# Antibody Fv substitutions against a high-potential iron-sulfur protein

The target was a high-potential iron-sulfur protein from an unclassified Rhizobacter.

Target sequence: MDLDGNCTRRRFIRLVPAGAVLLAPLAPAKPKPAPPPDPSTYPHLDERDPHAKAVGYVEDATRVDRKAYPKFRAGSTCDNCALYRVAAQPWSECTLFPRKRVAAAGWCDAYVRRAAA

Starting Fv, numbered sequentially along each chain: VH: EVQLQESGPSLVKPSQTLSLTCSVTGDPVTSNFWSWIRKFPGNKLEYMGYIARKGGPLYHPSLKSRISITRDTSKNQYYLQLNSVTTEDTATYYCASFFSEVWGAGTTVTVSS VL: DIVLTQSPATLSVTPGDSVSLSCRASQSVGTFLHWYQQKSHESPRLLIKYASQRASGIPSRFSGSGSGTDFTLSINSVETEDFGMYFCQQLYYFPWTFGGGTKLEIK

Co-folded model of the target and the binder:
């Protein structure tokens, strides 16, 4: 379970802290775009969020109103949804909710079962 | 099999509202999320937004002040309204399923005096 | 917004050649990247979902690979019906953005 981003290509991997070893930047290169914030720091999506409400998001799929959402089938959760970014994590980003984390046990009306490969 | 068909004017004057219709066949319009996508001259595509199964839309931030996506379940259609158009809104407009698995044929709209 | 840069802008090939088209994202999009084909006077057609999954009905000569910022669409033994425009789209952060396209044309 390793996502790209902050930890890719860092040659500093697990060096003993060397104090103030780097007093000046290396030779100037064209700056690359800053990496995005670490997704693990994103807040949990609140079920009361208007967009969450519009798609019927709940943190616990056992609370899905099956009358309102007849598409729902038992066993469907964000953890096995194609839009859930990191399977087996209890909270992860979903493509519908930028900069938020959704509950692995949750569900919403945009649910699509992840393909086995 | 789901099919999508755009309809509406091919020419709109600047400052007017562009109104397009997507007719959905093969599924109820309430069975899916539906989107609008446009292609500018020069092959630049823009995902404009979508309408959720229960009717709540999400819009591209740059369009939020002048776009509306709505639907009519009795006609099995959903709609695009884009207010205050300029020549920069000239494009081919497509309706599409939420994850762009199915696209309409597209309708070219020119904004010109 | 996440910028997708496709290269080359144009790729001229002979039928039967195998080719690779590149899409590079300005920041990581994980595997949330789709590929589309658009032939002249047609609507776009979904080819590859989520970086590597062929869409229904897409011939096996099309394949996708990559994750993070670098993605490749490969076409094994190009056929005459494959000529046209190819676009990538990221679905990681809304608004979901497209690349500028690669034109695949006959040499």
């Amino acid at each position: 379970m390793d996502l790209d981003g902050n930890c890719t290509r860092r040659r500093f991997i697990r060096l003993v802290p060397a104090g103030a070893v780097l007093l000046a930047p290396l030779a100037p290169a064209k700056p690359k775009p800053a990496p995005p914030p670490d997704p693990s720091t994103y807040p949990h999506l609140d079920e009361r969020d208007p967009h969450a409400k519009a798609v019927g998001y709940v943190e616990d799929a056992t609370r899905v109103d099956r009358k309102a959402y007849p598409k729902f089938r038992a066993g469907s959760t964000c953890d096995n949804c194609a839009l859930y970014r990191v399977a087996a994590q209890p909270w992860s980003e979903c493509t519908l909710f930028p900069r938020k984390r959704v509950a692995a046990a949750g569900w919403c009306d945009a649910y699509v079962r992840r393909a086995a490969a | 099999e789901v099919q999508l068909q755009e309809s509406g004017p091919s020419l709109v004057k600047p400052s007017q509202t562009l109104s397009l219709t997507c007719s959905v066949t093969g599924d109820p319009v309430t069975s899916n999320f539906w989107s609008w996508i446009r292609k500018f001259p020069g092959n630049k595509l823009e995902y404009m937004g979508y309408i959720a199964r229960k009717g709540g839309p999400l819009y591209h931030p740059s369009l939020k002040s002048r776009i509306s996506i709505t639907r009519d379940t009795s006609k099995n259609q959903y709609y695009l309204q884009l207010n205050s158009v300029t020549t920069e809104d000239t494009a081919t407009y497509y309706c599409a399923s939420f994850f762009s698995e199915v696209w309409g044929a597209g309708t070219t709209v020119t904004v010109s005096s | 917004d996440i910028v997708l840069t496709q290269s080359p802008a144009t790729l001229s090939v002979t039928p039967g050649d195998s080719v690779s088209l590149s899409c590079r994202a300005s920041q990581s999009v994980g595997t949330f990247l789709h590929w589309y084909q658009q032939k002249s006077h047609e609507s776009p057609r979904l080819l590859i979902k989520y970086a590597s999954q062929r869409a229904s009905g897409i011939p096996s000569r099309f394949s996708g690979s990559g994750s993070g910022t670098d993605f490749t669409l490969s076409i094994n033994s190009v056929e005459t019906e494959d000529f046209g425009m190819y676009f990538c789209q990221q679905l990681y952060y809304f608004p979901w953005t497209f690349g500028g396209g690669t034109k695949l044309e006959i040499k």

All structures and binding effects here were computed, and none was measured experimentally.

## Trial 1

Three substitutions came together: VH arginine 53 to lysine, VL phenylalanine 32 to aspartate and VL phenylalanine 94 to tryptophan. VH Arg53 had formed a salt bridge with target Asp109, VL Phe32 had lain against target Leu83, Arg85 and Thr95, and VL Phe94 had grazed target Pro98.

The variant came out far behind in the prediction, with no reliable binding pose. Placing a charge against Leu83 may have hurt, but no substitution was isolated.

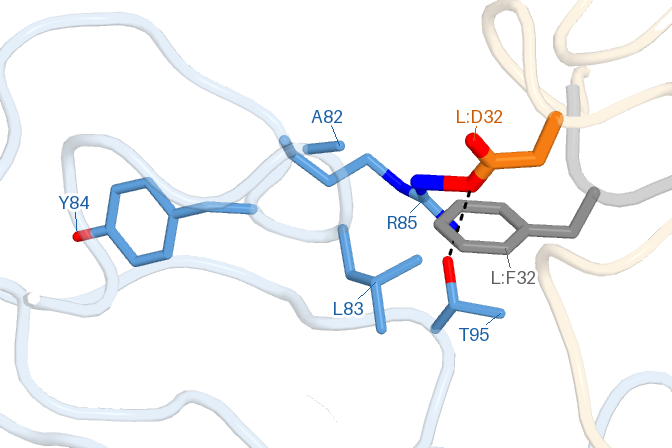
VL phenylalanine 32 to aspartate, with the old side chain gray, the new one orange, and target residues including Leu83, Arg85 and Thr95 blue. Only one of the repeated predictions is pictured each time, with dashes for its possible hydrogen bonds; the text goes by what most predictions agree on, which may be fewer bonds.

## Trial 2

In CDR-H2, VH alanine 52 to tryptophan replaced a residue that just brushed target Ala54 and Val55. The predicted effect was strongly negative, and the complex could not be modeled confidently. The indole was probably too bulky so near the target helix.

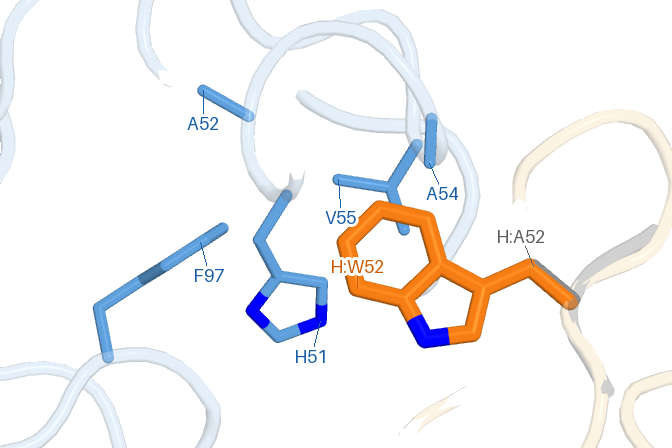
VH alanine 52 to tryptophan, overlaid on the parent pose near target Ala54 and Val55.

## Trial 3

VL tyrosine 93 to lysine removed a CDR-L3 ring that hydrogen-bonded to target Tyr42 and rested on Pro98. By the model, the variant was less likely to bind, and its pose was uncertain. A positive charge may have been unwelcome near target Arg85 and Arg99.

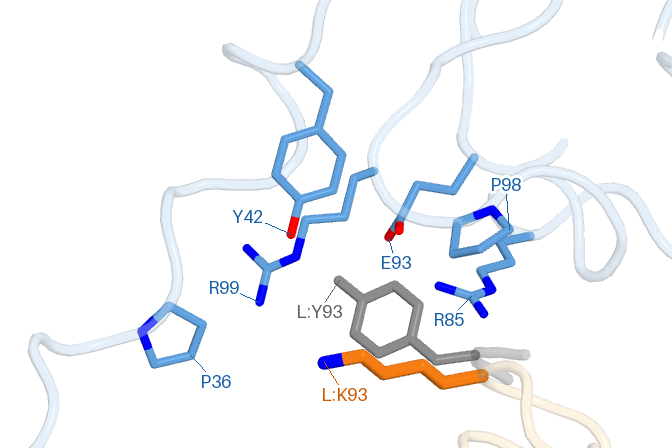
VL tyrosine 93 to lysine among target Tyr42, Arg85, Pro98 and Arg99.

## Trial 4

This trial combined VH tyrosine 50 to histidine, VH glycine 56 to phenylalanine and VL tyrosine 92 to phenylalanine. VH Tyr50 had hydrogen-bonded to target His51, VH Gly56 had skimmed target Ala54, and VL Tyr92 had held target Arg85 through packing and a backbone hydrogen bond.

The set was computed to be highly unfavorable and gave no dependable pose. A lost hydrogen bond or crowding at the former glycine could have been responsible.

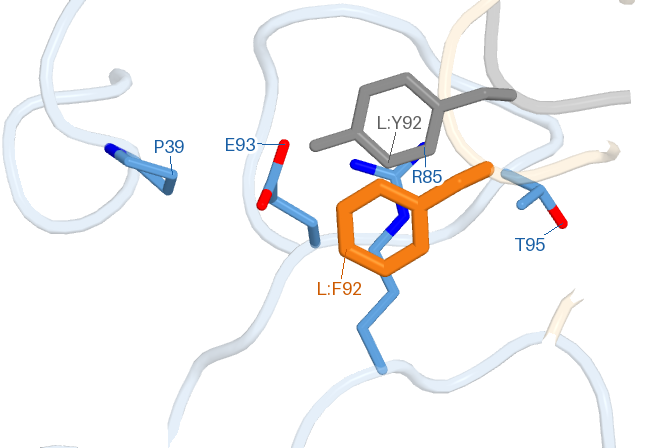
VL tyrosine 92 to phenylalanine beside target Arg85, Glu93 and Thr95.

## Trial 5

VH phenylalanine 99 to asparagine altered a CDR-H3 residue nestled against target Leu83 and Val112. The result was expected to be a much weaker binder, and no convincing pose emerged. A small polar amide presumably could not cover this hydrophobic patch.

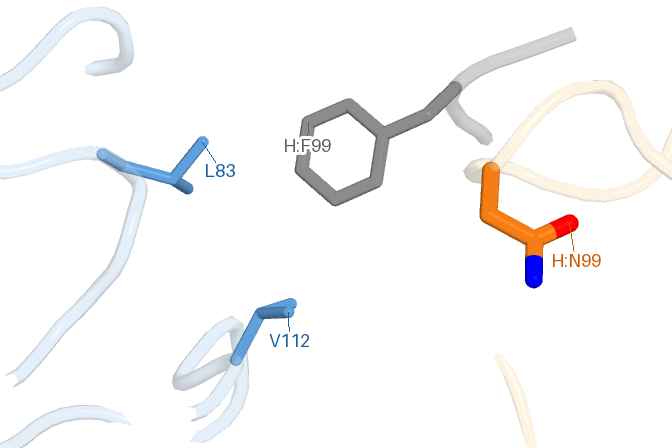
VH phenylalanine 99 to asparagine at target Leu83 and Val112.

## Trial 6

In CDR-L2, VL glutamine 53 to tyrosine changed a residue in light contact with target Ala115. The variant fell behind in the prediction and lacked a trustworthy pose. That marginal contact did not explain the loss.

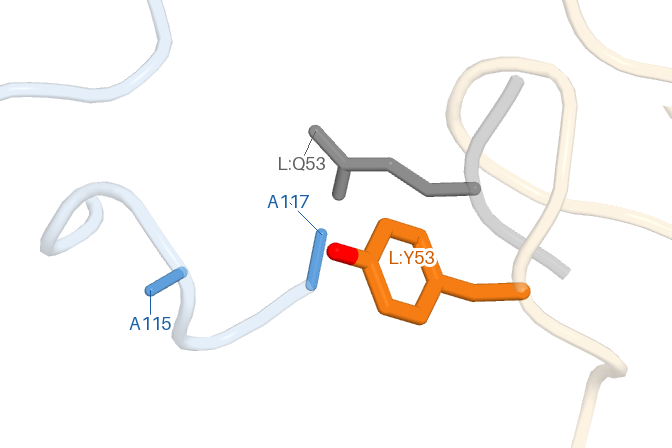
VL glutamine 53 to tyrosine near target Ala115 and Ala117.

## Trial 7

VH arginine 53 to glutamine neutralized a side chain that sat near target Lys71 and gripped Asp109, through the salt bridge and a hydrogen bond to its backbone. The model rated binding far less likely and settled on no clear pose. Pairing with Asp109 apparently mattered more than any repulsion from Lys71.

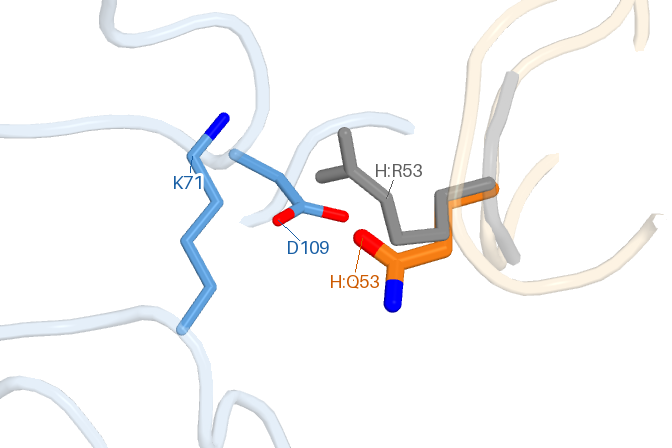
VH arginine 53 to glutamine, overlaid on the parent pose with target Lys71 and Asp109.

## Trial 8

VL phenylalanine 94 to proline replaced the CDR-L3 ring that grazed target Pro98. The predicted effect was positive, and the variant became the parent sequence. VL Pro94 packed against Pro98, suggesting that a compact side chain fitted this spot better.

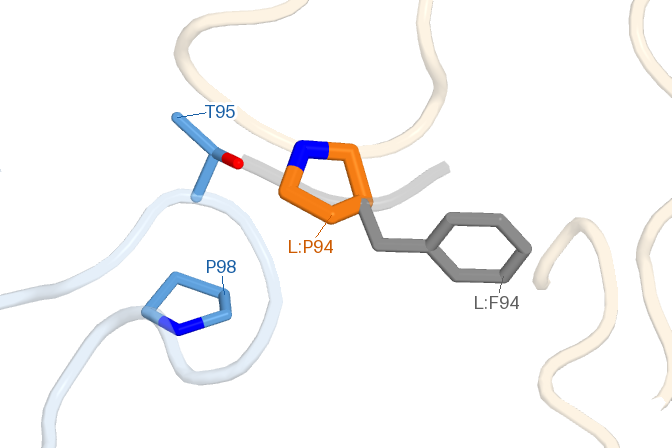
VL phenylalanine 94 to proline beside target Thr95 and Pro98.

## Trial 9

VL valine 29 to isoleucine accompanied VL tyrosine 93 to aspartate. VL Val29 had made no consistent target contact, while VL Tyr93 lay against target Pro98 and Arg99 in this parent.

The pair came out ahead in the prediction and was carried forward. VL Asp93 stayed on Pro98 and formed a salt bridge with target Arg85, while VL Ile29 still had no steady contact. Charge complementarity would fit the earlier lysine result, although aspartate was not tried alone.

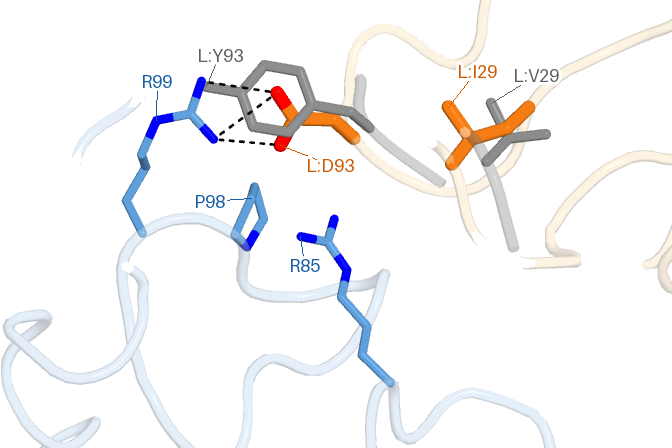
VL tyrosine 93 to aspartate and VL valine 29 to isoleucine, with target Arg85, Pro98 and Arg99.

## Trial 10

VH alanine 52 to asparagine revisited the position brushing target Ala54 and Val55. It was computed to be unfavorable. VH Asn52 and Arg53 gained hydrogen bonds to the target backbone at Ala54 and Asp109, respectively. However, VH Gly55 lost its backbone bond to Ala54, and VH Lys54 left target Ala68. As with tryptophan, extra bulk may have displaced the loop.

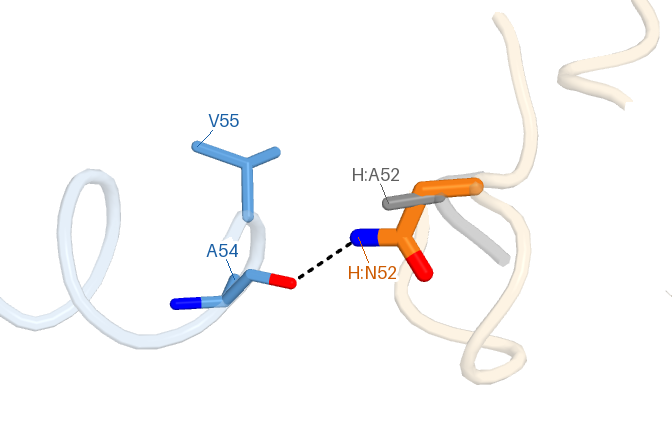
VH alanine 52 to asparagine beside target Ala54 and Val55.

## Trial 11

VL proline 94 to phenylalanine restored the starting residue where proline had packed against target Pro98. A much weaker binder was expected. The phenyl ring only skimmed target Thr95 and Pro98, and VH Gly55 lost its bond to target Ala54, although VH Arg53 gained one to the Asp109 backbone. The large ring again seemed to seat poorly.

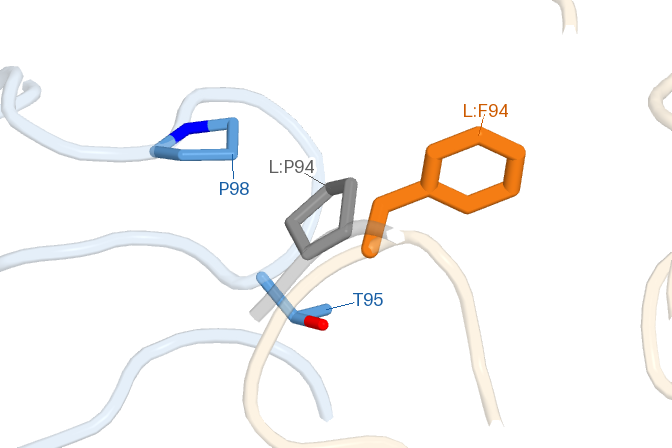
VL proline 94 to phenylalanine near target Thr95 and Pro98.

## Trial 12

VH phenylalanine 98 to tyrosine added a hydroxyl to a CDR-H3 ring resting on target Leu96. The prediction put it far behind the parent sequence. VH Tyr98 kept Leu96 and reached target Ala110, and VH Tyr50 gained a hydrogen bond to target His51, so the contacts did not explain the drop. Burying an unpaired hydroxyl was one possible cost.

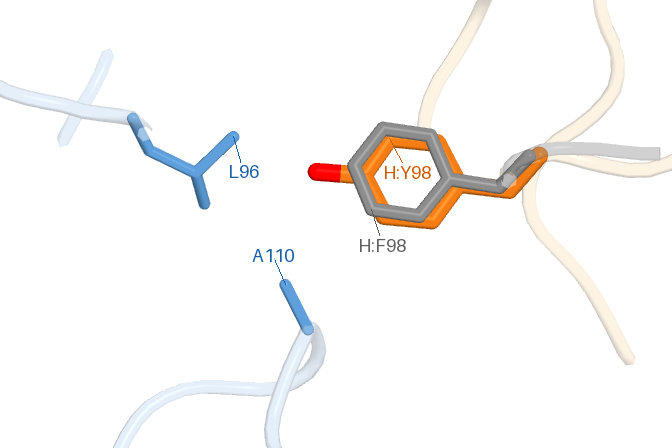
VH phenylalanine 98 to tyrosine with target Leu96 and Ala110.

## Trial 13

The substitutions were VH serine 31 to glycine, VL proline 95 to serine and VL tryptophan 96 to phenylalanine. Only the tryptophan had touched the target consistently, at Leu96.

Predicted binding was essentially unchanged, and the parent sequence was retained. VL Phe96 packed on target Thr95 instead. The VH Gly55 backbone bond and the VL Asp93 salt bridge both disappeared, suggesting that neither was indispensable.

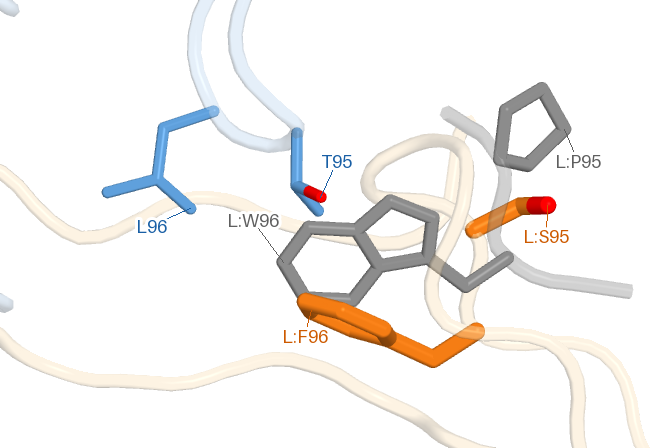
VL tryptophan 96 to phenylalanine and VL proline 95 to serine, near target Thr95 and Leu96.

## Trial 14

VH phenylalanine 33 to tyrosine was paired with VH glycine 55 to leucine. The ring had packed against target Val55, Asp109 and Ala110, and the glycine had shared a backbone hydrogen bond with target Ala54.

The predicted effect was sharply negative, leaving no credible pose. Either the hydroxyl or the leucine could have crowded a close fit.

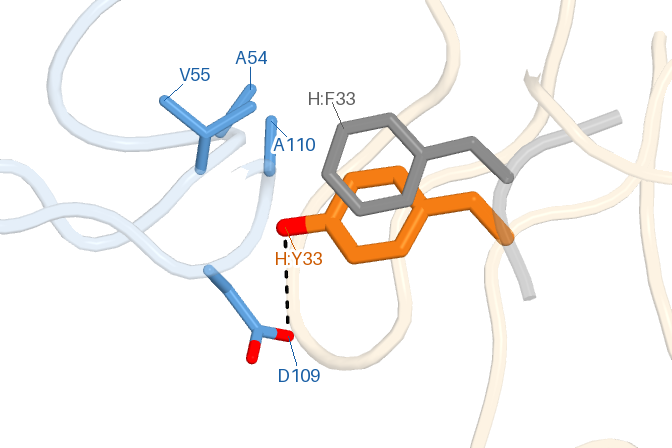
VH phenylalanine 33 to tyrosine among target Ala54, Val55, Asp109 and Ala110.

## Trial 15

This variant carried VH lysine 54 to glutamate, VH glycine 55 to phenylalanine and VL leucine 91 to tyrosine. VH Lys54 had lain along target Ala68 and Tyr69, hydrogen-bonding to the Ala68 backbone. VH Gly55 had bonded to target Ala54, and VL Leu91 had brushed target Thr95.

Binding became much less likely by the model, and the pose was unresolved. Enlarging Gly55 was a suspect shared with the previous trial, but was never isolated.

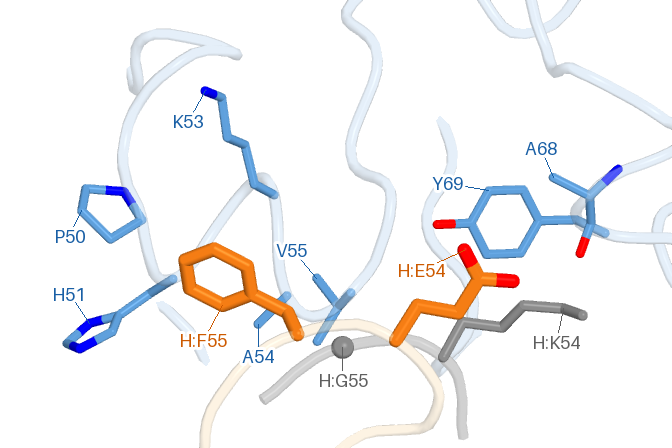
VH lysine 54 to glutamate and VH glycine 55 to phenylalanine, overlaid on the parent pose near target Ala54, Ala68 and Tyr69.

## Trial 16

VH asparagine 32 to glutamate, VH leucine 58 to phenylalanine and VL proline 94 to isoleucine were made together. The asparagine had lacked a steady contact, the leucine had rested on target His51, and the proline on target Pro98.

The combination was computed to be favorable and became the parent sequence. VH Glu32 grazed target Lys71, and VH Phe58 stayed on His51. VL Ile94 packed against target Thr95, Leu96 and Pro98 and made a backbone hydrogen bond with Thr95, plausibly using the amide hydrogen that proline lacks.

Elsewhere, VL Tyr92 bonded to target Thr95, VH Arg53 bonded to the Asp109 backbone and VH Phe98 reached Ala110, while VH Gly55 lost its bond. No single substitution could be credited.

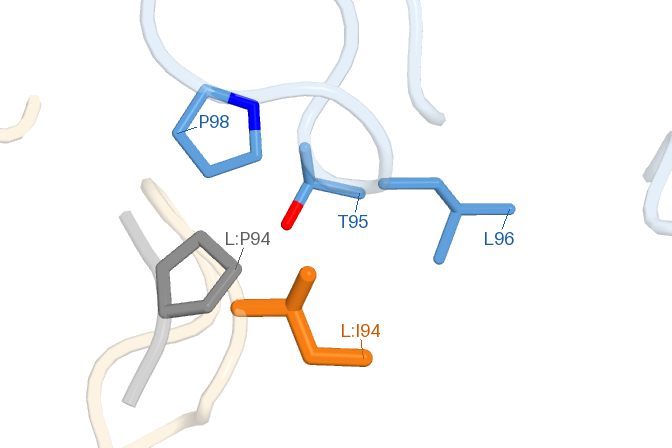
VL proline 94 to isoleucine with target Thr95, Leu96 and Pro98.

## Trial 17

VL isoleucine 94 to proline came with VL tryptophan 96 to phenylalanine. The isoleucine had spanned target Thr95, Leu96 and Pro98, while the tryptophan had hydrogen-bonded to Thr95 and packed on Leu96.

The variant was expected to be a far weaker binder. VL Pro94 retained only Pro98, and VL Phe96 merely packed on Thr95. VL Tyr92 also lost its bond to Thr95, and VH Phe98 left target Ala110. Neither new residue could donate its predecessor's hydrogen bond, which probably weakened the network around Thr95.

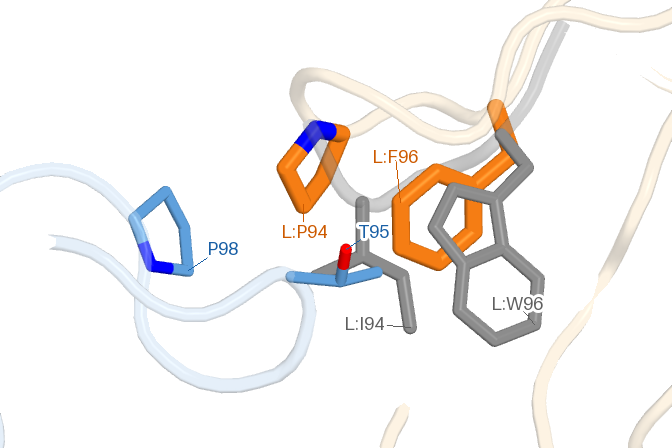
VL isoleucine 94 to proline and VL tryptophan 96 to phenylalanine near target Thr95 and Pro98, with the parent overlaid on the variant's pose.

## Trial 18

VH serine 31 to asparagine changed a CDR-H1 residue that lightly touched target Lys71. The predicted effect was neutral, so the parent sequence stood. Asparagine made the same glancing contact, consistent with a tolerant edge position.

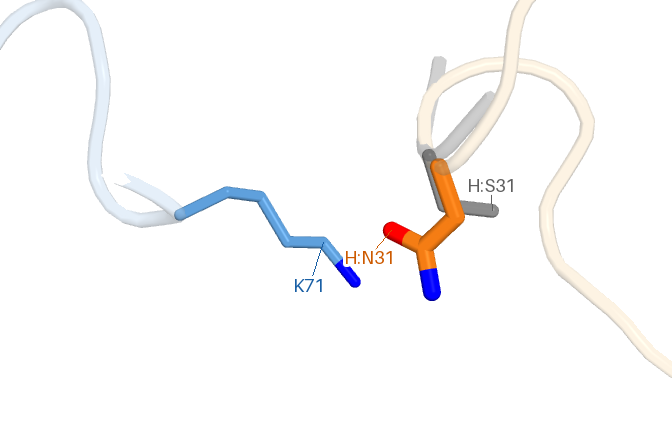
VH serine 31 to asparagine near target Lys71.

## The final design and what the target favors

The best design came from trial 16. It stood far ahead of the start in the prediction, with a confidently modeled interface, and differed from it by VH Glu32 and Phe58 and VL Ile29, Asp93 and Ile94.

Final Fv: VH: EVQLQESGPSLVKPSQTLSLTCSVTGDPVTSEFWSWIRKFPGNKLEYMGYIARKGGPFYHPSLKSRISITRDTSKNQYYLQLNSVTTEDTATYYCASFFSEVWGAGTTVTVSS VL: DIVLTQSPATLSVTPGDSVSLSCRASQSIGTFLHWYQQKSHESPRLLIKYASQRASGIPSRFSGSGSGTDFTLSINSVETEDFGMYFCQQLYDIPWTFGGGTKLEIK

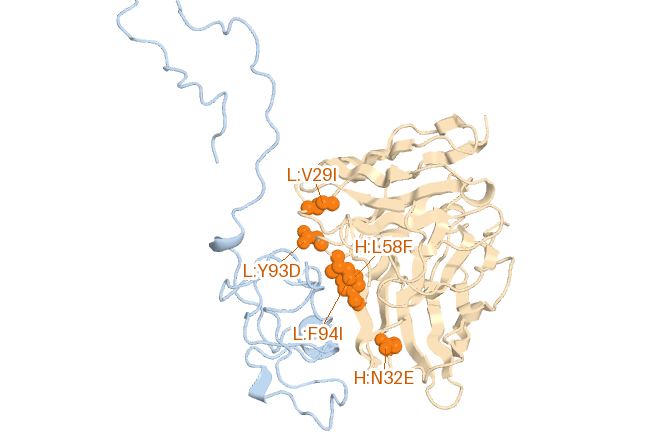
The final complex, with the target pale blue, the Fv pale orange and side chains that differ from the start as orange spheres.

The predictions favored hydrophobic cover from VH Phe98 on target Leu96 and Ala110, and from VH Phe99 on target Leu83 and Val112. VH Phe33 on target Val55, VL Phe32 on Leu83, and VH Tyr50 and Phe58 at His51 completed the aromatic surface. Charges were best matched locally, with VH Arg53 at target Asp109 and, less certainly, VL Asp93 at target Arg85. Along target Thr95 to Pro98, the preferred arrangement was an aliphatic VL Ile94 with its backbone free to hydrogen-bond, flanked by VL Tyr92 and Trp96.

The models argued against polar replacements at VH 98 and 99, a neutral residue at VH 53, lysine at VL 93, phenylalanine at VL 94 and tyrosine at VL 53. Near the target helix, they favored keeping VH Ala52 small and, on weaker evidence from combined substitutions, leaving VH Gly55 and Gly56 free of bulky side chains.